Tuning a minibinder against a Bacteroidota cupin

The target is a cupin from Bacteroidota, or possibly one domain of it: MKLIEQYQITDNGYHPFLIRDGWQVAQLNYMPEQEIGNIDKLDIHHLTDEVFILLKGKAVLISAEINRIDVQFEVEVMRPNIIYNIPVNTWHNIAMSTDCEIIIVEKSNTHEGDFEFFPLSDEKKEEMEALVREVCNL

The starting minibinder is: MSMREKLIEILENIIKEVFPDMDEEEVKELAEEYLDYRETGKDYDEEFFYFQSKVSKKFYQYLKENGLIDLFYNYLYNK

Structure prediction before any mutation:
Amino acid sequence: MKLIEQYQITDNGYHPFLIRDGWQVAQLNYMPEQEIGNIDKLDIHHLTDEVFILLKGKAVLISAEINRIDVQFEVEVMRPNIIYNIPVNTWHNIAMSTDCEIIIVEKSNTHEGDFEFFPLSDEKKEEMEALVREVCNL
Amino acid sequence: MSMREKLIEILENIIKEVFPDMDEEEVKELAEEYLDYRETGKDYDEEFFYFQSKVSKKFYQYLKENGLIDLFYNYLYNK
């Protein structure tokens, strides 16, 4: 019997692989929806922070404030060995290179109902893409 | 009272707090639209998503404080 559990996630997409009472760890590997040209909405969680850790490849974290007349973006190029946290109630997304792998830590079962989306107009999508491309070649 | 009716009442109170000058009929209509969107995911216009962005934080906070989060998730998936 082995007491130390091991996980290796090689498939594309979002994989919550360790779910416990109150917390979970997931791995997000590249998927087409996270390629910069395919991001067309923002995500939010109302009950949890979301911690992001870059394992491989390149990623840009995107956060936003939504005002009645505008969406204001901030972008952060992820670096190895830096722990990033998206605070609760923060509009965000993440752009990933095709080899990108991310660890995510958050409240357990967030994916069951603690999410909402804000679709971006074509103009705001292009603005976001320009900011990301300015700081990182994904 | 059905779970939907309870959620509508909660949403109406929150909408009145966020938009205190909105009339009662519009408040009820927007509360129903909020749940309809969450249930179906149908496309809505930019004004609706701005409205959603102003209401959801308070709605989830209320659900959390009153132990209603699991009931809300069950409502969304088991209607």

Every structure and binding outcome here comes from computation rather than measurement.

The binder's Ser53 rests against target Trp91, Tyr60 against target His46, Leu47 and Asp114, and Tyr73 along target Glu112 to Asp114. Both tyrosines hydrogen-bond to the target backbone. Does binding drop with p.Ser53Ala/p.Tyr60Phe/p.Tyr73Phe?

Prediction: No, it climbs, making this the best design so far. Ala53 nestles among target Ile66, Trp91 and Phe118, and both phenylalanines meet target Leu47. Shedding hydroxyls probably suits these greasy patches, despite the lost hydrogen bonds.

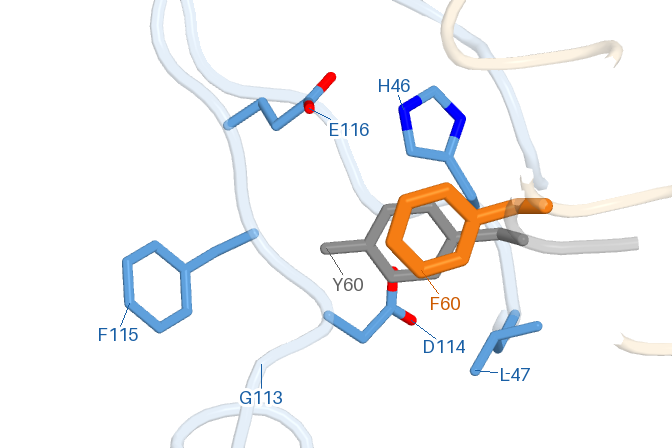
The p.Tyr60Phe site near target His46, Leu47 and Asp114, with the old side chain gray, the new one orange and target residues blue. The close-ups each come from a single predicted structure, whose polar contacts are dashed; the discussion ignores those that don't recur across predictions.

Binder Ala53 sits in that hydrophobic cluster, while Phe60 and Ile69 touch target Leu47. Does p.Ala53Glu/p.Phe60Tyr/p.Ile69Val outperform the best design so far?

Prediction: No, it underperforms badly. Tyr60 regains its hydrogen bond and Val69 keeps its contact. Glu53 hydrogen-bonds to target Trp91 but loses alanine's packing, suggesting that charge fits poorly here.

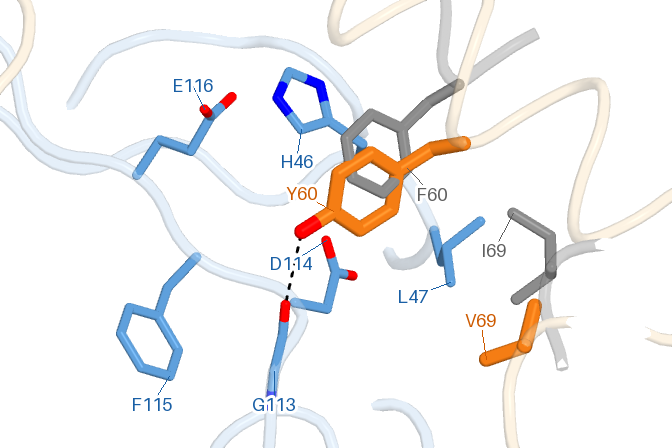
The p.Phe60Tyr/p.Ile69Val sites near target His46, Leu47 and Gly113.

Binder Arg38 forms a salt bridge with target Glu116, Glu46 grazes target Ser121, and Phe49 covers target Phe118 and Pro119. Is binding stronger or weaker with p.Arg38His/p.Glu46Ser/p.Phe49Ile?

Prediction: Much weaker. His38 loses the salt bridge and Ile49 loses target Pro119. Ser46's new contacts with target Phe118 and Pro119 apparently cannot compensate.

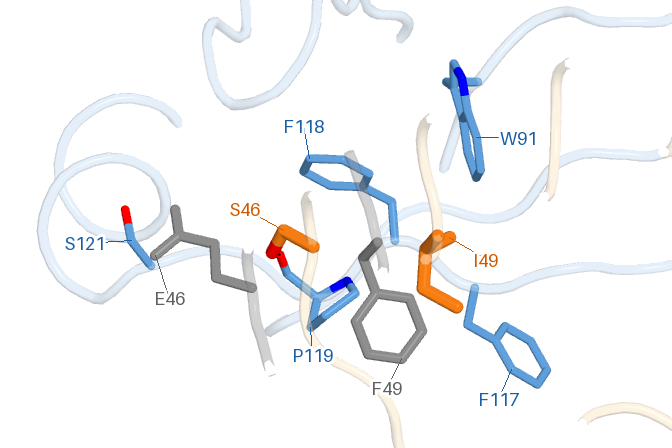
The p.Phe49Ile/p.Glu46Ser sites beside target Phe118, Pro119 and Ser121.

Binder Tyr50 lies across target Ile66, Arg68 to Val71, and Phe118, hydrogen-bonding to the Ile69 backbone. Gln52 meets target Glu116 and Phe117, and Phe60 meets target His46 and Leu47. Is binding preserved, improved or reduced by p.Tyr50Phe/p.Gln52Lys/p.Phe60Tyr?

Prediction: Greatly reduced. The mutant has no reliably modelled position on the target, so contacts cannot explain the loss.

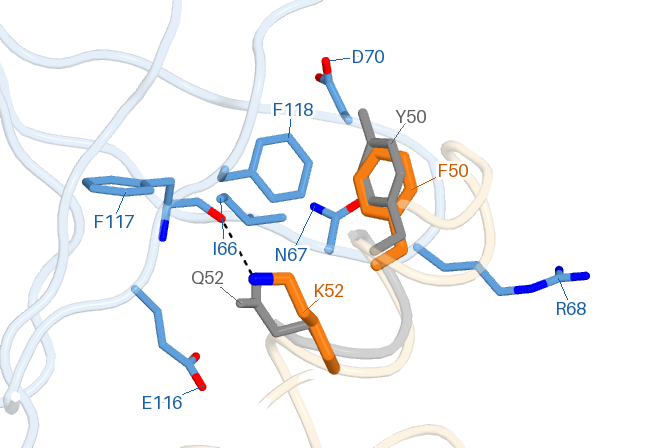
The p.Tyr50Phe/p.Gln52Lys sites with target Ile66, Arg68, Glu116 and Phe118.

Binder Phe49 covers target Phe118 and Pro119, Gln52 lies against target Glu116, and Lys54 skims target Arg68. Is p.Phe49Tyr/p.Gln52Lys/p.Lys54Gln beneficial, detrimental or neutral?

Prediction: Beneficial, and all three substitutions carry forward. Tyr49 keeps the ring contacts, Lys52 adds a salt bridge to target Glu116, and Gln54 hydrogen-bonds to the backbone of target Ile66 and Asn67. Better charge matching is plausible, since a lysine arrives beside an acid and another leaves an arginine's vicinity.

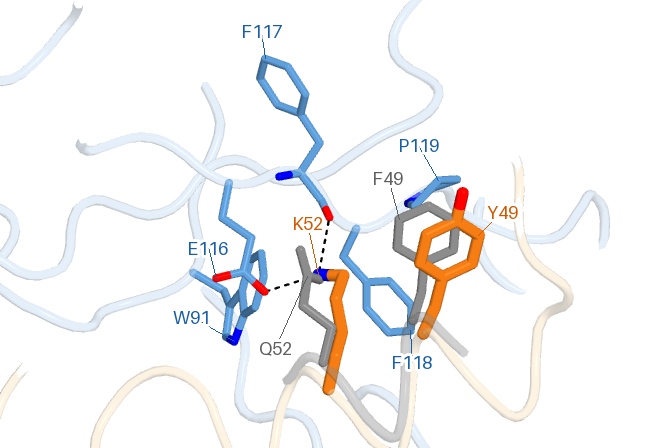
The p.Gln52Lys/p.Phe49Tyr sites along target Glu116 to Pro119.

Binder Tyr49 rests on target Phe118 and Pro119, while Phe60 and Phe73 share target Leu47. Does p.Tyr49Trp/p.Phe60Asn/p.Phe73Gln hold the target more firmly than the best design so far?

Prediction: No, far less firmly, and no dependable bound arrangement emerges. Replacing two hydrophobic rings with polar amides is a possible cause.

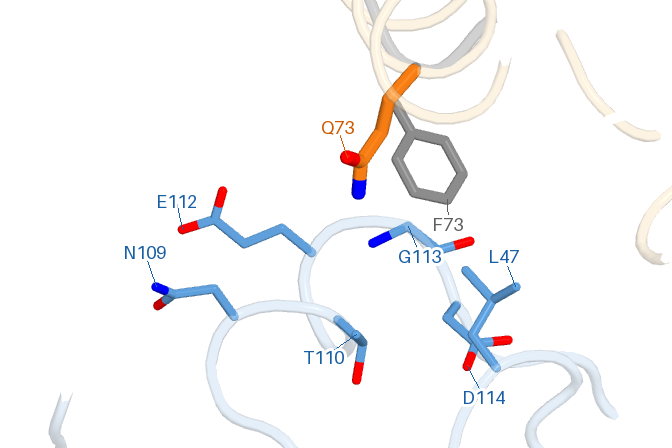
The p.Phe73Gln substitution, overlaid on the earlier design's pose, near target Leu47, Gly113 and Asp114.

Binder Arg38 pairs with target Glu116, Phe60 touches target His46 and Leu47, and Phe73 touches target Leu47, Gly113 and Asp114. Does binding drop with p.Arg38Lys/p.Phe60Gln/p.Phe73Asn?

Prediction: Yes, sharply. Lys38 keeps the salt bridge, but Gln60 retains only target His46 and Asn73 makes no lasting contact. Uncovering target Leu47 is probably costly.

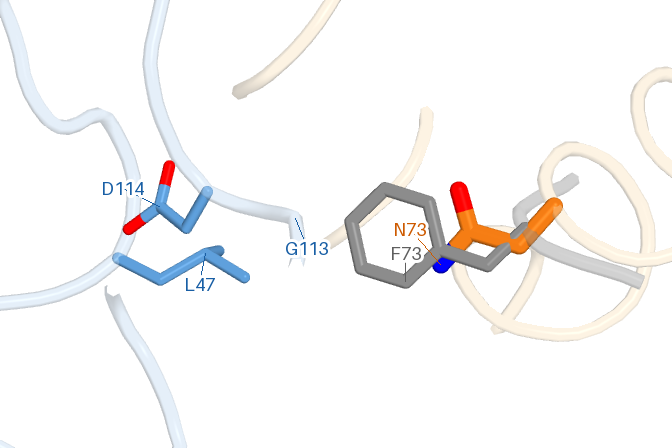
The p.Phe73Asn site near target Leu47, Gly113 and Asp114.

Binder Tyr49 and Tyr50 share target Phe118, Tyr50 also spans the target's Ile66 to Val71 stretch, and Gln54 bonds to its backbone. Does p.Tyr49Trp/p.Tyr50Leu/p.Gln54Thr outperform the best design so far?

Prediction: No, it underperforms. Trp49 keeps tyrosine's partners, but Leu50 covers less and Thr54 loses the hydrogen bonds. Both may be too short.

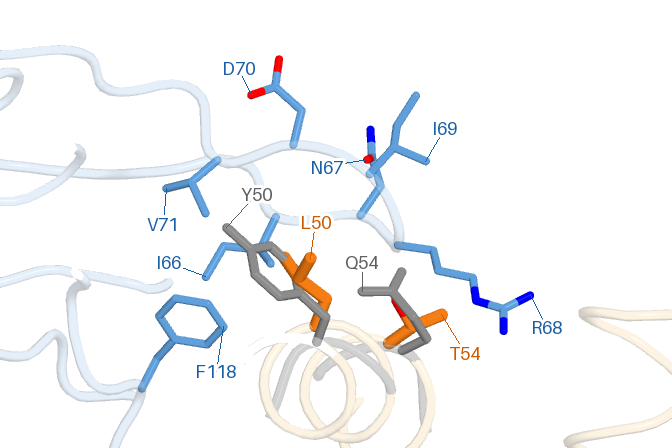
The p.Tyr50Leu/p.Gln54Thr sites along target Ile66 to Val71.

Binder Lys52 pairs with target Glu116, Gln54 bonds to target Ile66 and Asn67, and Ile69 touches target Leu47. Is binding stronger or weaker with p.Lys52Asp/p.Gln54Tyr/p.Ile69Leu?

Prediction: Far weaker. Leu69 keeps its contact, but Tyr54 finds no stable partner. Asp52 puts a negative charge beside target Glu116, probably turning attraction into repulsion.

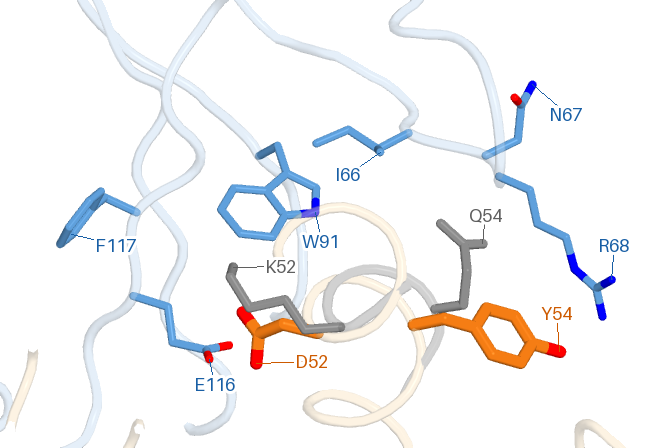
The p.Gln54Tyr/p.Lys52Asp sites with target Ile66, Asn67 and Glu116.

Binder Arg38 pairs with target Glu116, Ala53 sits among target Ile66, Trp91 and Phe118, and Lys57 leans on target Asn89. Is binding preserved, improved or reduced by p.Arg38Lys/p.Ala53Ile/p.Lys57Val?

Prediction: Greatly reduced. Val57 still reaches target Asn89, but Lys38 loses the salt bridge and Ile53 keeps only target Trp91. Binder Tyr49 and Tyr50 also lose contacts, so isoleucine's bulk may wedge the surfaces apart.

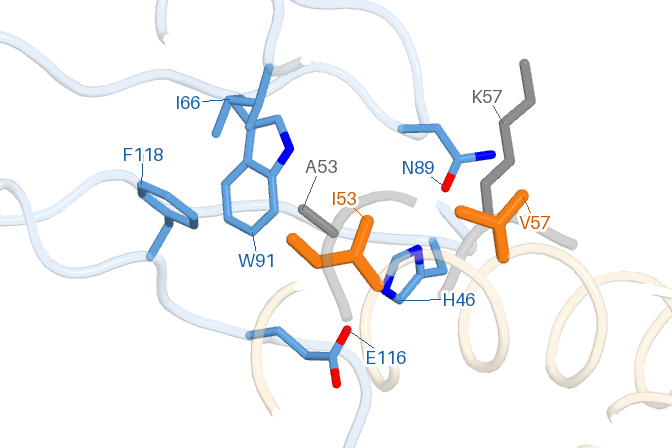
The p.Ala53Ile/p.Lys57Val sites near target Ile66, Asn89 and Trp91.

Binder Leu35, Thr40 and Phe51 have no consistent contact with the target. Is p.Leu35Ile/p.Thr40Gly/p.Phe51Leu beneficial, detrimental or neutral?

Prediction: Beneficial, giving a new best design so far. Of the new residues, only Leu51 even brushes the target, at Arg68, so their contacts do not explain the gain. The binder may settle differently, as its Tyr37 now engages target Glu116 and Phe117, and its Phe73 reaches target Glu112.

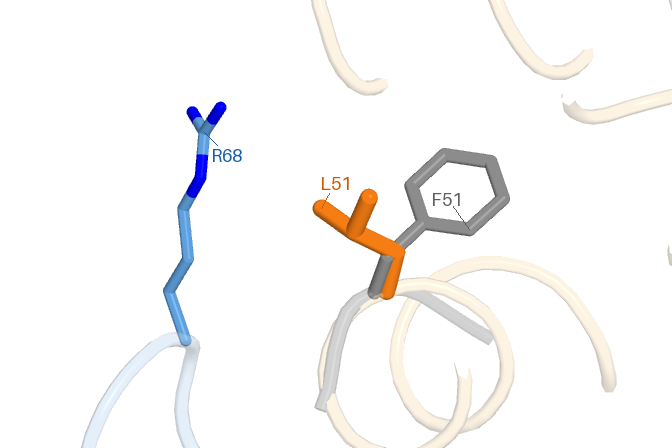
The p.Phe51Leu site beside target Arg68.

Binder Tyr50 spans the target's Ile66 to Val71 stretch, Lys57 touches target Asn89, and Phe73 meets target Leu47 and Glu112 to Asp114. Does p.Tyr50Glu/p.Lys57Gln/p.Phe73Leu hold the target more firmly?

Prediction: No, far less firmly. The binder shifts, leaving Glu50 with only target Pro119 and Leu73 with only target Leu47. Gln57 gains hydrogen bonds to target Asn89 and Trp91, which seemingly cannot replace two broad rings.

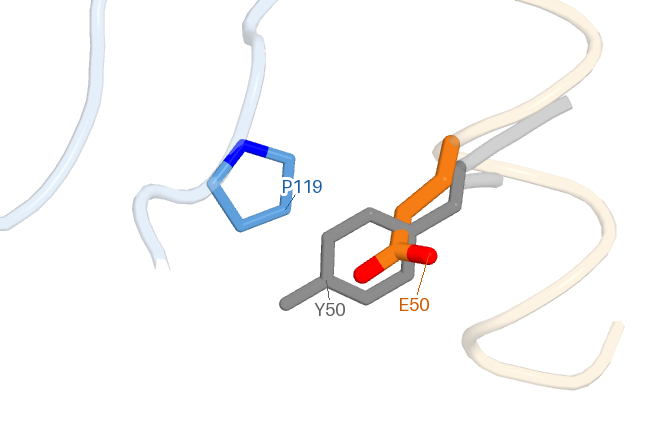
The p.Tyr50Glu site near target Pro119, with the old binder overlaid on the new pose.

Binder Phe19 rests on target Arg68, Lys64 grazes target Leu47, and Leu76 skims target Glu112 and Gly113. Does binding drop with p.Phe19Tyr/p.Lys64Val/p.Leu76Ala?

Prediction: Yes, it drops. Tyr19 and Val64 keep similar contacts, while Ala76 loses touch. Binder Gln54 and Phe73 also give up contacts, but others appear, leaving the cause unclear.

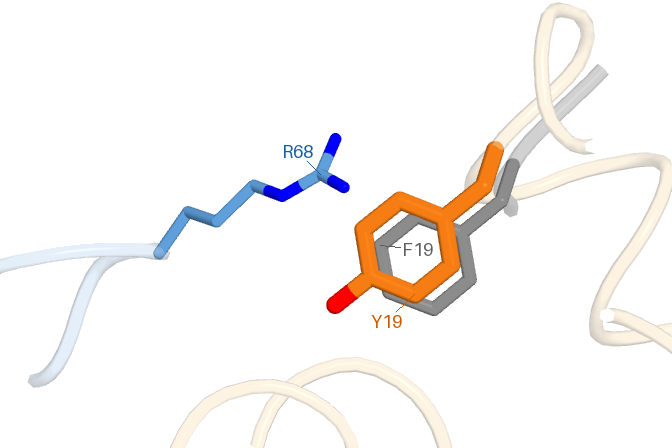
The p.Phe19Tyr site beside target Arg68.

Binder Tyr34 brushes target Glu116, Tyr49 covers target Phe118 and Pro119, and Gln54 bonds to target Ile66 and Asn67. Does p.Tyr34Arg/p.Tyr49Asp/p.Gln54Asp outperform the best design so far?

Prediction: No, it falls far behind. Arg34 gains a salt bridge to target Glu116, but the binder shifts and both aspartates largely disengage. Short acids seem poor replacements for a ring and a longer amide.

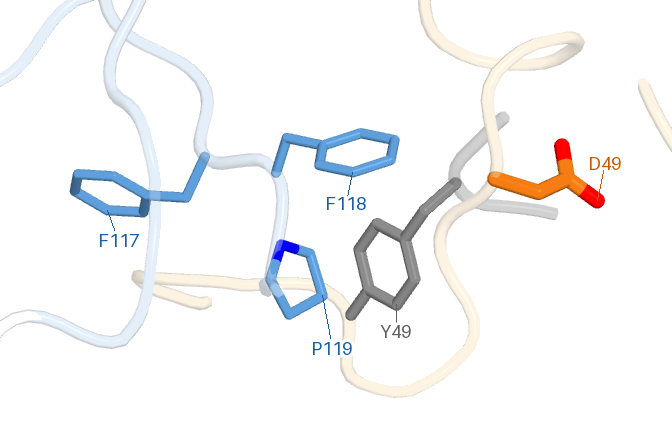
The p.Tyr49Asp site near target Phe117, Phe118 and Pro119.

Binder Arg38 and Lys52 both pair with target Glu116, and Ala53 touches target Ile66 and Trp91. Is binding stronger or weaker with p.Arg38Asn/p.Lys52Gln/p.Ala53Val?

Prediction: Much weaker. Asn38 and Gln52 still make hydrogen bonds, but both salt bridges vanish, a likely cost. Val53 adds target Phe118, yet its bulk may contribute to binder Gln54 losing its backbone bonds.

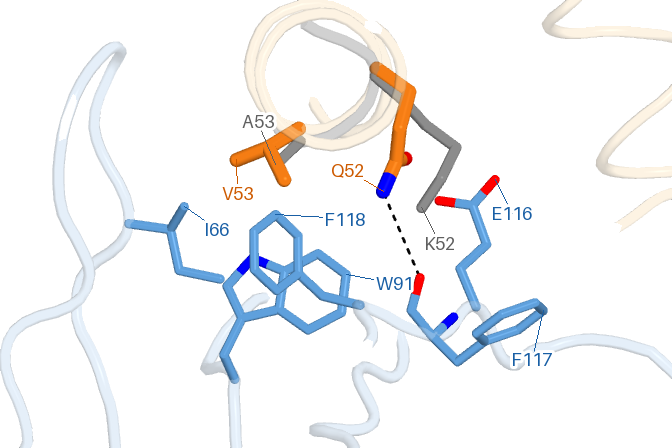
The p.Ala53Val/p.Lys52Gln sites near target Ile66, Trp91 and Glu116.

Binder Tyr50 and Gln54 grip the target's Ile66 to Val71 stretch, while Phe60 meets target His46, Leu47 and Asp114. Is binding preserved, improved or reduced by p.Tyr50Phe/p.Gln54Glu/p.Phe60Asp?

Prediction: Greatly reduced, with no trustworthy placement of the binder. Asp60 could be unwelcome beside the target's greasy Leu47 and acidic Asp114, though no contacts confirm this.

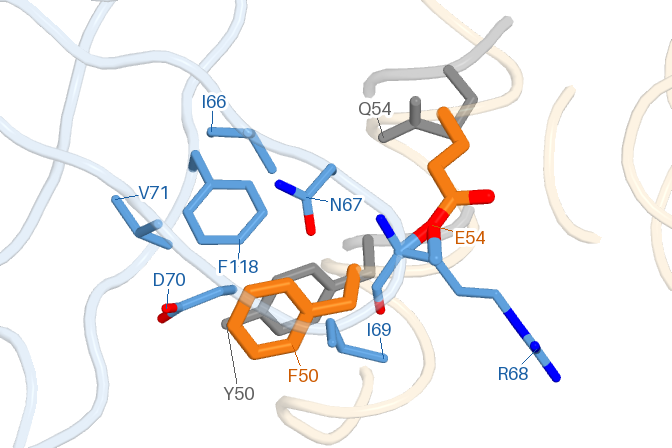
The p.Tyr50Phe/p.Gln54Glu sites along target Ile66 to Val71.

Binder Asp43 has no regular partner, Lys52 binds target Glu116 and Phe117, and Lys57 touches target Asn89. Is p.Asp43Glu/p.Lys52Met/p.Lys57Arg beneficial, detrimental or neutral?

Prediction: Detrimental. Glu43 and Arg57 behave like their predecessors, while Met52 loses both the salt bridge and the backbone hydrogen bond. Lysine's charged tip probably matters more than its length alone.

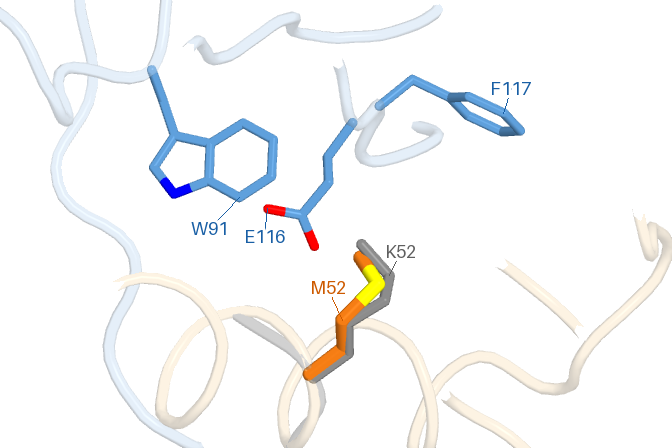
The p.Lys52Met site near target Trp91, Glu116 and Phe117.

Binder Arg38 engages target Phe115 and Glu116, Tyr50 spans the target's Ile66 to Val71 stretch, and Gln54 bonds to its backbone. Does p.Arg38Lys/p.Tyr50Phe/p.Gln54Asn hold the target more firmly?

Prediction: No, less firmly. Lys38 keeps the salt bridge and Phe50 keeps tyrosine's partners. Asn54, one carbon shorter than glutamine, misses the backbone bonds and is the likeliest cause.

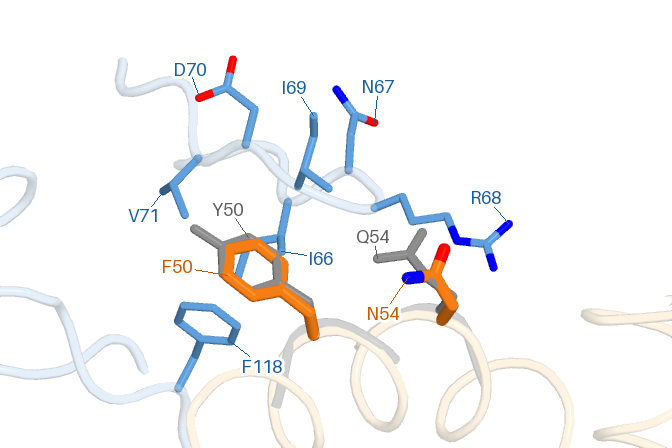
The p.Tyr50Phe/p.Gln54Asn sites with target Ile66 to Val71 and Phe118.

Binder Glu46 grazes target Ser121, Ala53 touches target Ile66 and Trp91, and Phe60 meets target His46, Leu47 and Asp114. Does binding drop with p.Glu46Tyr/p.Ala53Glu/p.Phe60Met?

Prediction: Yes, it drops. The binder shifts and Tyr46 spreads over target Arg68 to Val71 and Phe118. Glu53 makes only glancing contact and Met60 loses target Asp114, which may outweigh that gain.

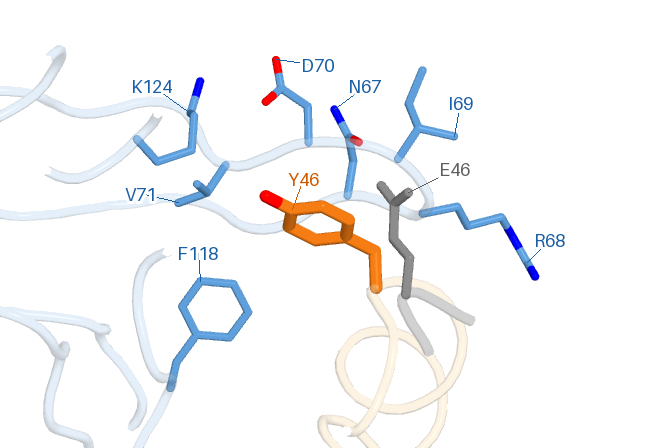
The p.Glu46Tyr site near target Arg68 to Val71 and Phe118, with the old binder overlaid on the new pose.

The best design overall carries p.Leu35Ile/p.Thr40Gly/p.Phe49Tyr/p.Phe51Leu/p.Gln52Lys/p.Ser53Ala/p.Lys54Gln/p.Tyr60Phe/p.Tyr73Phe. It has a confidently modelled interface and is predicted to bind far better than the start.

Its sequence is: MSMREKLIEILENIIKEVFPDMDEEEVKELAEEYIDYREGGKDYDEEFYYLKAQVSKKFFQYLKENGLIDLFFNYLYNK

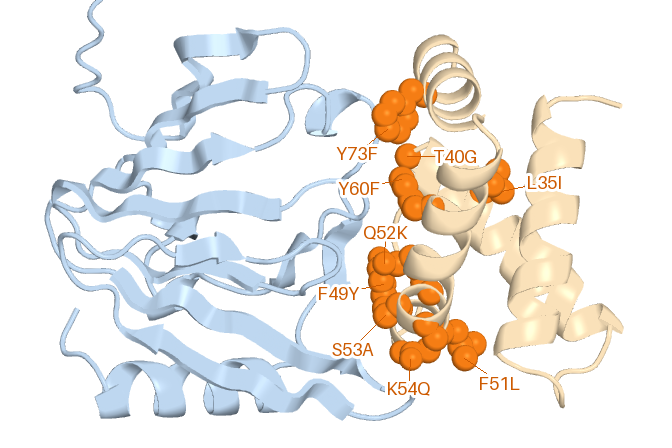
The final complex, with the target pale blue, the binder pale orange and side chains that differ from the start as orange spheres.

So what does this target want? Substitutions always came in groups, so each position's role is an inference. The predictions favor aromatic rings at binder position 49, over target Phe118 and Pro119, and at 50, across the target's Ile66 to Val71 stretch. They favor phenylalanines at 60 and 73 around target Leu47, and a small alanine at 53 against target Ile66 and Trp91.

For polar contacts, they favor positive side chains at binder positions 38 and 52 beside target Glu116, and a glutamine at 54 that can reach the backbone of target Ile66 and Asn67. They disfavor bulk or charge at 53, acids at 52 and 54, shorter side chains at 54, and trading the interface rings for small polar residues, even when a new hydrogen bond or salt bridge appears elsewhere.